The target is arsenate reductase from Bacteroidota, and the binder is a nanobody; residues are numbered sequentially along each chain shown.

Target sequence: MNKLYYLSTCDTCKKIIKIWSPLKSLFLIDLKKNPINQADLNELYSLTKSYEMLFNKRALLFREYKKKNPNPKEKDYKKLILTHYSYLKRPILIINNTLVAGNSEKSIKLGLNKIKKLF
Starting binder sequence: QVQLVETGGGSVQAGDSLTLSCAASERNDSINRIGWYRQVPGKEREPVAALLIDIDVPNYADSVEGRFTISRDNAKNTMYLRMSSLKPEDTAVYYCAAKDRSKESSEYNYWGQGTQVTVSS

The two are predicted to dock like this:
């Protein structure tokens, strides 16, 4: 299923969605109203094989966490993502079982290419 | 169950403006996306515009960007497509559609019956 995870309070997400211009319907998940659950995270993991690749290392809470836990492992990243929405990269686009995550210029370009191929 | 009815279609000249309306039979707070599609006989329906309601983000096909505006009046349960600078190639049957977030599908869940727009050169 083609999906878009976004955060409705995130201006960067709004900007990226405007760039992507997804005209066909997608299954849309607002992470503010529907925080990531374990089943959804298991699907994302099946596509990345890494929780770290889904993890937002720029989350403010992570700086304090890392002072006490300087070498997080995959298990730690999984746990953190499930505890607070800020730890998950956003937006996350799934097109034809291919995942694009985050707001880097590279991720934005990859997502745009996937959206254009869908049309 | 939501029913959608389009109005406002008609025949106009190239360069004219026309506003399509899409009335919903009832308020449904689970609707999180609305869209407009169009279809020329013998071709598949193509997307024209979409609005992600929760964050008020509109998206447009390249062929209509800058000429068409999608909007919504929540108080009236009505969606709009304002079309300006119309061209003969905009001639089509226009359909409105709505996505219900409570349905487990990537497809639009509700469709109108369509309204004809004809643009003469």
């Amino acid at each position: 299923m083609n999906k878009l995870y976004y955060l409705s309070t995130c201006d960067t997400c709004k900007k990226i969605i405007k760039i992507w211009s997804p005209l066909k319907s997608l299954f849309l998940i607002d992470l503010k109203k529907n925080p990531i659950n374990q089943a959804d995270l298991n699907e994302l993991y099946s596509l990345t094989k890494s929780y770290e690749m889904l993890f937002n290392k720029r989350a403010l809470l992570f700086r304090e966490y890392k002072k006490k836990n300087p070498n997080p492992k995959e298990k730690d990243y999984k746990k953190l993502i499930l505890t607070h929405y800020s730890y998950l990269k956003r937006p996350i686009l799934i097109i034809n079982n291919t995942l694009v995550a985050g707001n880097s210029e590279k991720s934005i370009k990859l997502g745009l290419n996937k959206i254009k191929k869908l049309f | 169950q939501v029913q959608l009815v389009e109005t406002g279609g008609g025949s106009v000249q190239a360069g004219d403006s026309l506003t399509l309306s899409c009335a919903a039979s009832e308020r449904n707070d689970s609707i999180n996306r609305i869209g407009w599609y169009r279809q020329v006989p013998g071709k598949e329906r193509e997307p024209v515009a979409a609005l992600l309601i929760d964050i008020d983000v509109p998206n447009y096909a390249d062929s209509v960007e800058g000429r068409f505006t999608i909007s919504r009046d929540n108080a009236k349960n009505t969606m709009y497509l304002r079309m300006s600078s119309l061209k003969p190639e905009d001639t089509a049957v226009y359909y409105c559609a709505a996505k219900d977030r409570s349905k487990e599908s990537s497809e639009y869940n509700y469709w109108g019956q369509g309204t004809q727009v004809t643009v003469s050169s």

Every structure here is a computed model, and every statement about stronger or weaker binding comes from a calculated score of the interface, not from an experiment.

**Candidate 1: Arg33Leu, Glu104Arg, Ser105Thr, Ser106Asp**

Were the binder to take on Arg33Leu, Glu104Arg, Ser105Thr and Ser106Asp together, the predicted result would be an improvement in binding. The set is carried forward as the new parent, the best design so far against which the next candidate is compared.

Residue 33 lies in CDR1 and the other three in CDR3. Arg33 hydrogen-bonds through its side chain to the backbone of the target's Pro22 and rests on Leu28; Leu33 gives up that bond and sits against the target's Ser25 and Leu28. Glu104 makes only loose contact with the target's Met1 and Phe27, whereas Arg104 packs on Phe27 and forms a salt bridge with Asp40, although the target's Lys3, also positive, is close by. Thr105 stays as loosely placed as Ser105. At 106, the backbone hydrogen bond to the target's Ser25 survives, and the new Asp side chain adds one to the backbone of Asn2. The reversed charge at 104 plausibly helps by pairing with Asp40, but four substitutions arrive together and none can be credited alone.

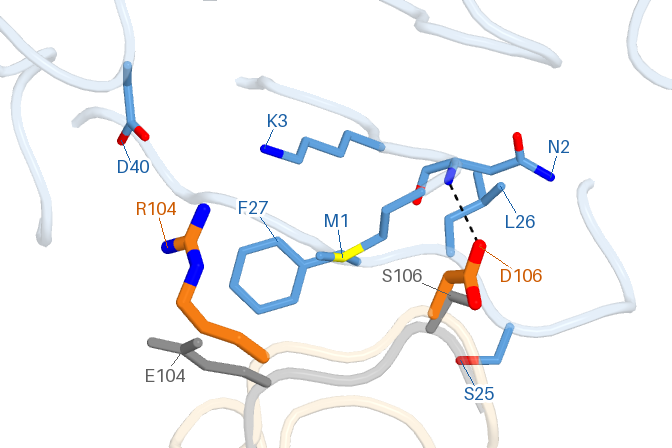
Close-up of Ser106Asp and Glu104Arg beside the target's Met1, Asn2, Lys3, Ser25, Leu26, Phe27 and Asp40, with old side chains in gray, new ones in orange and target residues in blue. Throughout, dashed lines are the polar contacts of just the one model drawn; a bond that most other predictions lack is treated as absent in the text.

**Candidate 2: Lys99His**

In simulations of the complex with the target, the Lys99His variant binds about as favorably as the parent. It is not carried forward.

Residue 99 is in CDR3. In the parent, Lys99 only grazes the target's Ser25, Leu26 and Phe27. His99 settles more firmly against Phe27, a reasonable match of one aromatic ring with another. Elsewhere, the binder's Tyr108 gains a hydrogen bond to the backbone of the target's Leu23, while Asp106 loses its backbone bond to Ser25. These gains and losses may simply offset each other.

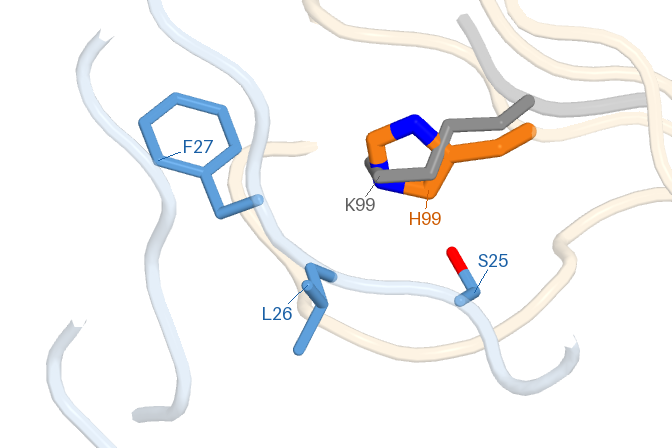
Close-up of Lys99His near the target's Ser25, Leu26 and Phe27.

**Candidate 3: Tyr108Ser**

Status of Tyr108Ser: predicted affinity greatly diminished versus the parent, which stays in place.

Tyr108, in CDR3, lays its side chain against the target's Ser25. Ser108 is far smaller and has no ring, and the model can no longer place it dependably against the target. The likely reason for the large loss is the missing bulk of the aromatic side chain, which a short hydroxyl-bearing one cannot replace.

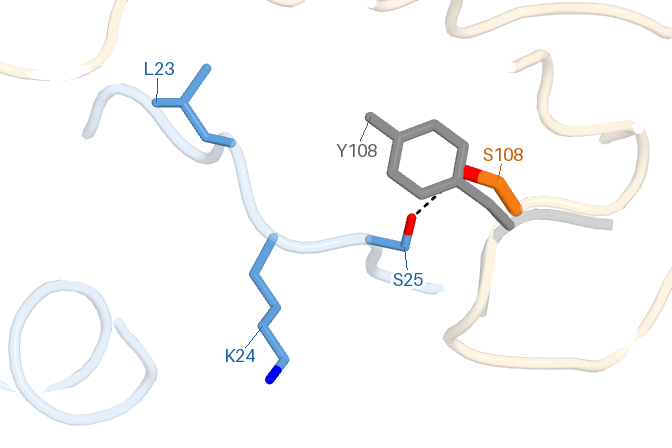
Close-up of Tyr108Ser near the target's Leu23, Lys24 and Ser25.

**Candidate 4: Leu52Trp**

Tried Leu52Trp; binding to the target drops, per model. The parent is kept.

Residue 52 belongs to CDR2. Leu52 packs on two greasy target residues, Ile17 and Leu28. Trp52 keeps both and reaches Leu4 and Pro22 as well, and the neighboring Ile55 of the binder also gains contact with Ile17. On paper this is a richer interface, yet the prediction is worse. One inference is that so large a side chain is costly to accommodate here, a cost that a list of contacts does not show.

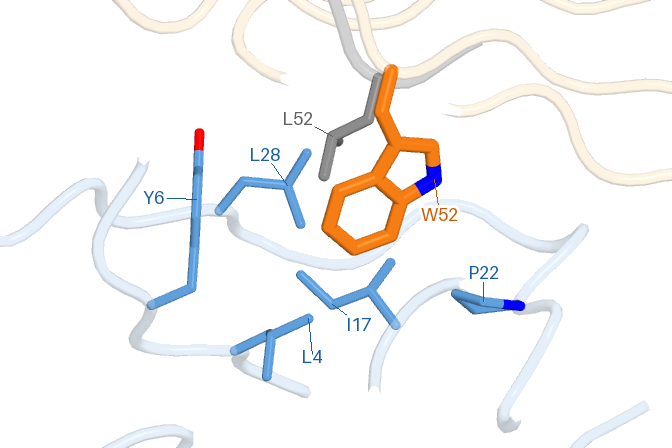
Close-up of Leu52Trp near the target's Leu4, Tyr6, Ile17, Pro22 and Leu28.

**Candidate 5: Val57Ala**

Once Val57Ala is introduced, the modelled interaction between this binder and the target weakens. The parent remains unchanged.

Val57, also in CDR2, rests against the target's Lys18, where it can cover the carbon-rich part of that side chain. Ala57 still touches Lys18 but offers less surface, which probably explains the loss. Around it, the binder's Leu52 lets go of the target's Leu28, while Asp54 comes to rest on Tyr6.

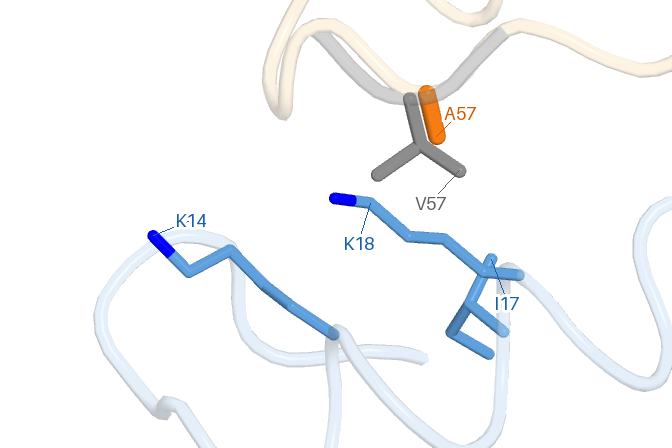
Close-up of Val57Ala near the target's Lys14, Ile17 and Lys18.

**Candidate 6: Lys103Ile**

Were the binder to take on Lys103Ile, the predicted result would be an improvement in binding. The substitution is carried forward, and the design bearing it becomes the parent.

Residue 103 sits in CDR3, at the edge of the interface. Lys103 comes only loosely near the target's Phe27, and Ile103 does much the same. The substitution swaps a positive charge for a greasy side chain, but the contacts do not show why that should help.

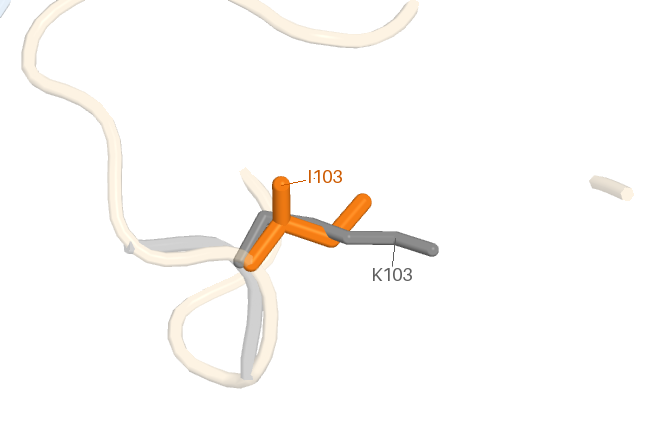
Close-up of Lys103Ile, where no target residue is close enough to be drawn.

**Candidate 7: Ile55Val**

In simulations of the complex with the target, the Ile55Val variant binds less favorably than the parent. The parent stands.

Ile55, in CDR2, packs on the target's Tyr6, Ser8, Lys14 and Ile17. Val55 keeps the first three and loses Ile17, as might be expected of a slightly smaller side chain, and this lost greasy contact is a likely part of the cost. The neighbors shift too: the binder's Leu52 moves from the target's Leu28 to Tyr6 and Ile17, and Asp54 drops its salt bridge with Lys33 while packing on Tyr6.

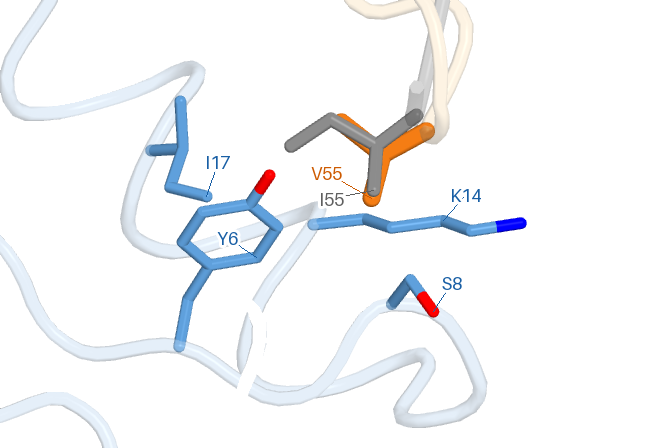
Close-up of Ile55Val near the target's Tyr6, Ser8, Lys14 and Ile17.

**Candidate 8: Asn32Gln, Leu33Phe, Ala50Ser, Arg104Lys**

Status of Asn32Gln, Leu33Phe, Ala50Ser and Arg104Lys in combination: predicted affinity greatly diminished versus the parent, which is retained.

In CDR1, Gln32 packs on the target's Leu28, which Asn32 merely brushes, and Phe33 keeps Leu33's contacts with Ser25 and Leu28. In CDR2, Ser50 stays against Leu23, as Ala50 does. The clearest change is in CDR3: Arg104 packs on the target's Met1 and Phe27 and bridges to Asp40, while Lys104 keeps only Phe27. Losing that charge pair may contribute, but the substitutions are not separated, so the blame cannot be assigned.

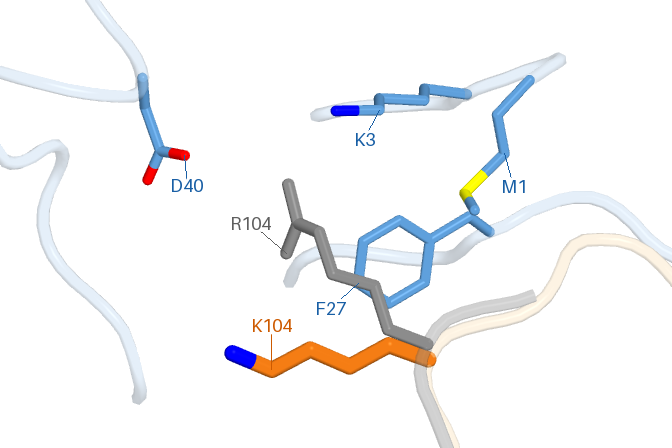
Close-up of Arg104Lys near the target's Met1, Lys3, Phe27 and Asp40.

**Candidate 9: Asp54Tyr**

Tried Asp54Tyr; binding to the target drops, per model. The parent is unchanged.

Asp54, in CDR2, hydrogen-bonds to the target's Tyr6 and forms a salt bridge with Lys33, despite sitting close to the like-charged Asp30. Tyr54 only skims Tyr6 and Lys33. A neutral side chain cannot pair with the lysine's charge, so the loss of polar contacts is a plausible reason for the weaker prediction. The binder's Pro58 also loses its backbone hydrogen bond to the target's Lys18.

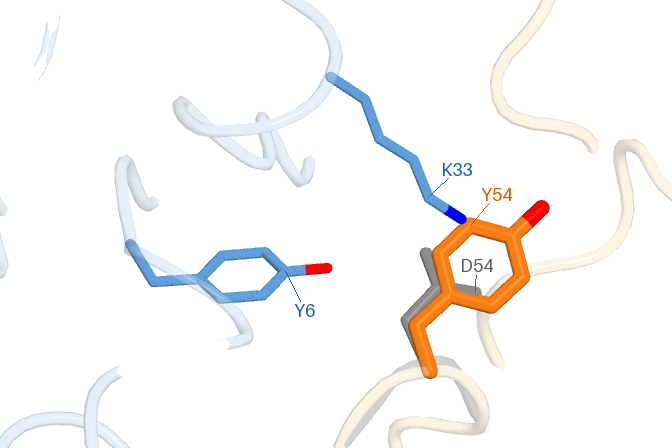
Close-up of Asp54Tyr near the target's Tyr6 and Lys33.

**Candidate 10: Lys99Trp**

Once Lys99Trp is introduced, the modelled interaction between this binder and the target weakens greatly. The parent is kept.

At this CDR3 position, Lys99 now packs on the target's Phe27. Trp99 holds that contact and adds Leu28, and the binder's Asn59 gains a hydrogen bond to Ser21. Against this, the binder's Leu52 loses the target's Leu28, and Asp106 no longer packs on Asn2. The much smaller ring of His99 costs nothing in the earlier prediction, so the trouble is more likely Trp's size, which may crowd its neighbors, than its aromatic character.

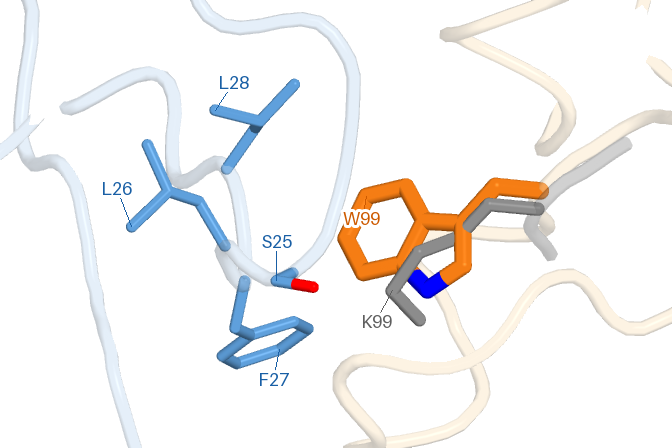
Close-up of Lys99Trp near the target's Ser25, Leu26, Phe27 and Leu28.

**Candidate 11: Ala50Lys**

Were the binder to take on Ala50Lys, the predicted result would be a severe loss of binding. The parent stays.

Ala50, in CDR2, is a small, greasy residue against the target's Leu23. Lys50 is long and positively charged, and the model finds no reliable placement for it against the target. A charged chain next to a leucine gains little and needs room, which fits the large predicted loss.

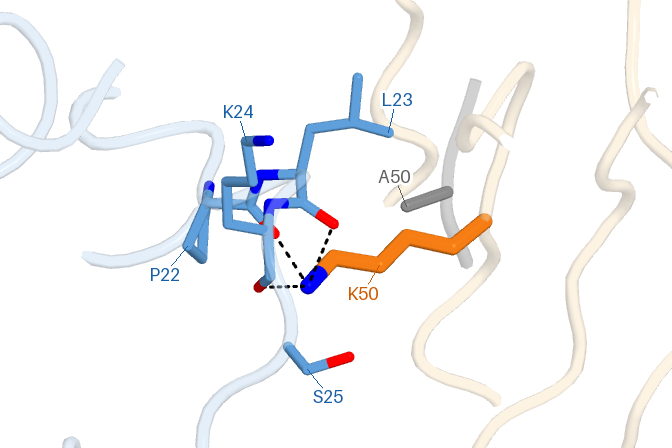
Close-up of Ala50Lys near the target's Pro22, Leu23, Lys24 and Ser25.

**Candidate 12: Leu52Ile**

In simulations of the complex with the target, the Leu52Ile variant binds more favorably than the parent. It is carried forward and becomes the parent.

Both Leu52 and Ile52 pack on the target's Leu28, and the two side chains have the same size and greasy character, differing only in where they branch. Nearby, the binder's Asp54 loses its salt bridge with the target's Lys33 and gains packing on Tyr6. The contacts alone do not account for the improvement; a better fit of the branched shape is possible but unproven.

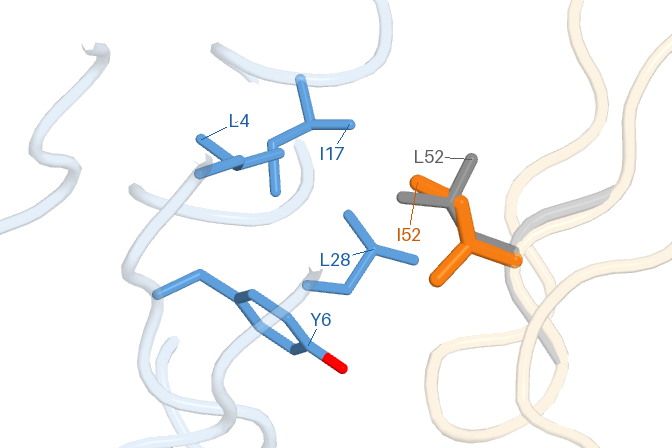
Close-up of Leu52Ile near the target's Leu4, Tyr6, Ile17 and Leu28.

**Candidate 13: Asn32His**

Status of Asn32His: predicted affinity diminished versus the parent, which remains in place.

In CDR1, Asn32 scarcely meets the target's Leu28, while His32 packs on it. Away from the substitution, the framework residue Pro47 of the binder loses contact with the target's Phe119. The added contact brings no predicted benefit, and the contacts do not make clear why binding should suffer.

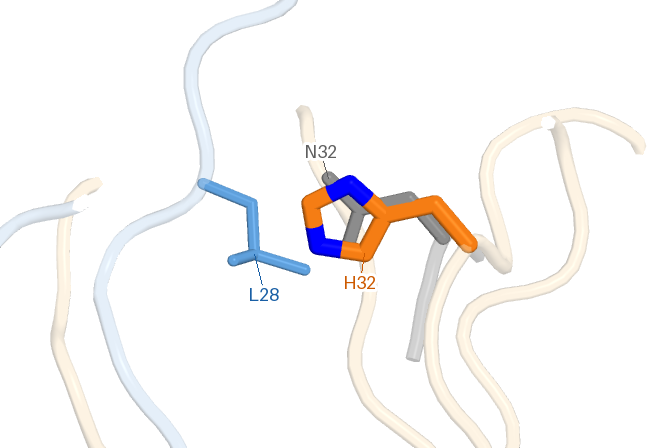
Close-up of Asn32His near the target's Leu28.

**Candidate 14: Tyr108Phe**

Tried Tyr108Phe; binding to the target holds roughly steady, per model. The substitution is not carried forward.

Phe108 packs on the target's Ser25 just as Tyr108 does. The two differ only by a hydroxyl group, so the aromatic ring appears to matter more here than the hydroxyl, which agrees with the heavy predicted cost of Ser108. The binder's Pro47 loses the target's Phe119 here too, with no clear penalty.

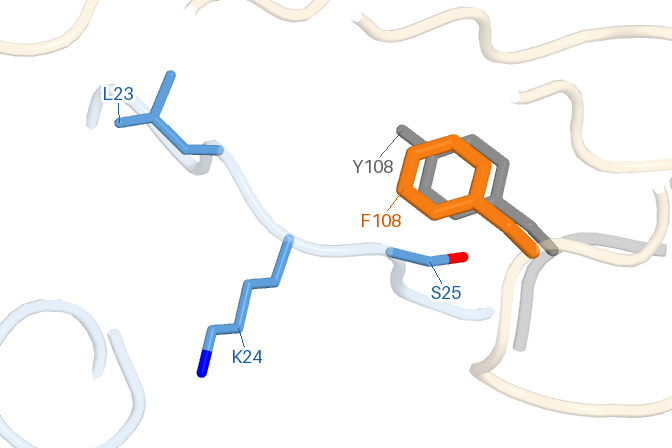
Close-up of Tyr108Phe near the target's Leu23, Lys24 and Ser25.

**Candidate 15: Asn32Thr, Leu33Val, Val57Ala, Asp106Val**

Once Asn32Thr, Leu33Val, Val57Ala and Asp106Val are introduced together, the modelled interaction between this binder and the target weakens greatly. The parent is retained.

Thr32 and Ala57 keep no lasting contact with the target, and Val33 holds Leu28 but loses Ser25. In CDR3, Asp106 bonds through its side chain to the backbone of the target's Asn2 and through its own backbone to Ser25; Val106 has neither bond, though it still packs on Met1, Ser25 and Leu26. A greasy side chain cannot replace Asp's hydrogen bond, a likely contributor. Val57Ala is also predicted to weaken binding by itself, but the shares remain unresolved.

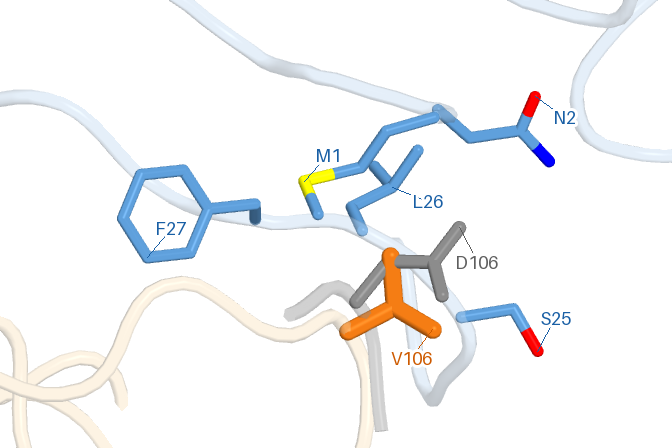
Close-up of Asp106Val near the target's Met1, Asn2, Ser25, Leu26 and Phe27.

**Candidate 16: Thr105Ser**

Were the binder to take on Thr105Ser, the predicted result would be essentially no change in binding. The parent stays as it is.

Thr105, in CDR3, lies only loosely near the target's Met1 and Phe27, and so does Ser105. Both carry a hydroxyl group, and removing a methyl group from a side chain with so little contact plausibly matters little.

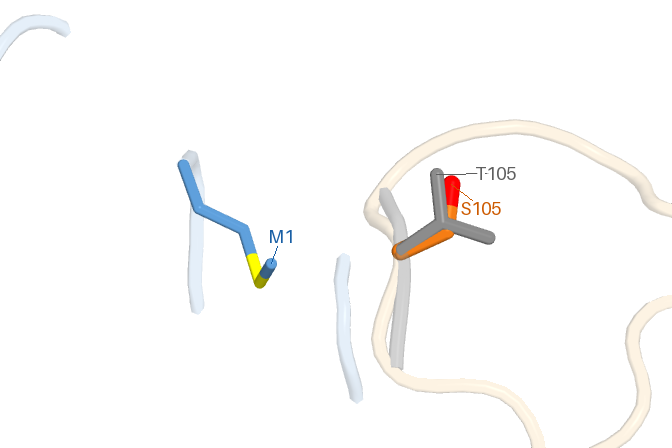
Close-up of Thr105Ser near the target's Met1.

**The best design**

The overall best is the parent established by Leu52Ile. It also carries Arg33Leu, Lys103Ile, Glu104Arg, Ser105Thr and Ser106Asp, and is predicted to bind far better than the starting design.

Final binder sequence: QVQLVETGGGSVQAGDSLTLSCAASERNDSINLIGWYRQVPGKEREPVAALIIDIDVPNYADSVEGRFTISRDNAKNTMYLRMSSLKPEDTAVYYCAAKDRSIRTDEYNYWGQGTQVTVSS

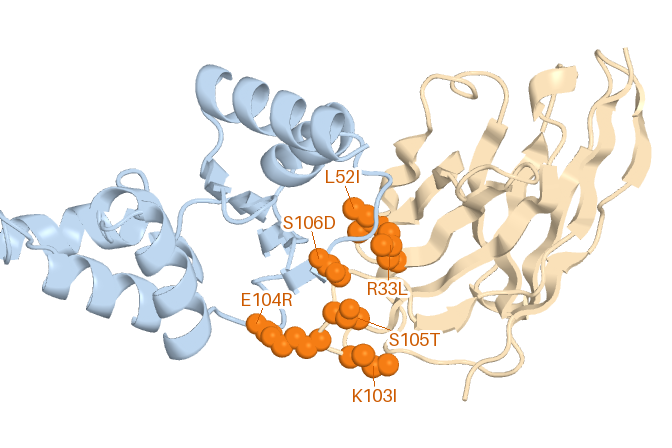
The whole final complex, with the target in pale blue, the binder in pale orange and the side chains that differ from the start as orange spheres.

**What this target wants from a binder**

The predictions favor a snug, mostly greasy CDR2. Position 52 does best with a mid-sized aliphatic side chain against the target's Leu28: Ile over Leu, and either over Trp. Position 55 favors Ile over the smaller Val, and 57 favors Val over Ala. Position 50 suits small Ala beside the target's Leu23, and a long, charged Lys there is best avoided. Asp54 is preferred to Tyr, probably for its polar contacts, although the salt bridge to Lys33 is not essential, since it is absent from the best design.

In CDR3, position 108 calls for an aromatic ring, with Tyr and Phe about equal and Ser very poor. Position 99 accepts Lys or His but not bulky Trp. Ile is favored over Lys at 103 for reasons the contacts leave open, and 105 takes Thr or Ser equally.

Other lessons are less certain. Arg104, paired with the target's Asp40, and Asp106, bonded to the backbone of Asn2, look valuable, as does Leu33 against Leu28, but these were only ever changed in company. At position 32, Asn is favored over His. Above all, extra contacts are no guarantee: Trp at 52 or 99 touches more of the target and is still predicted to bind worse.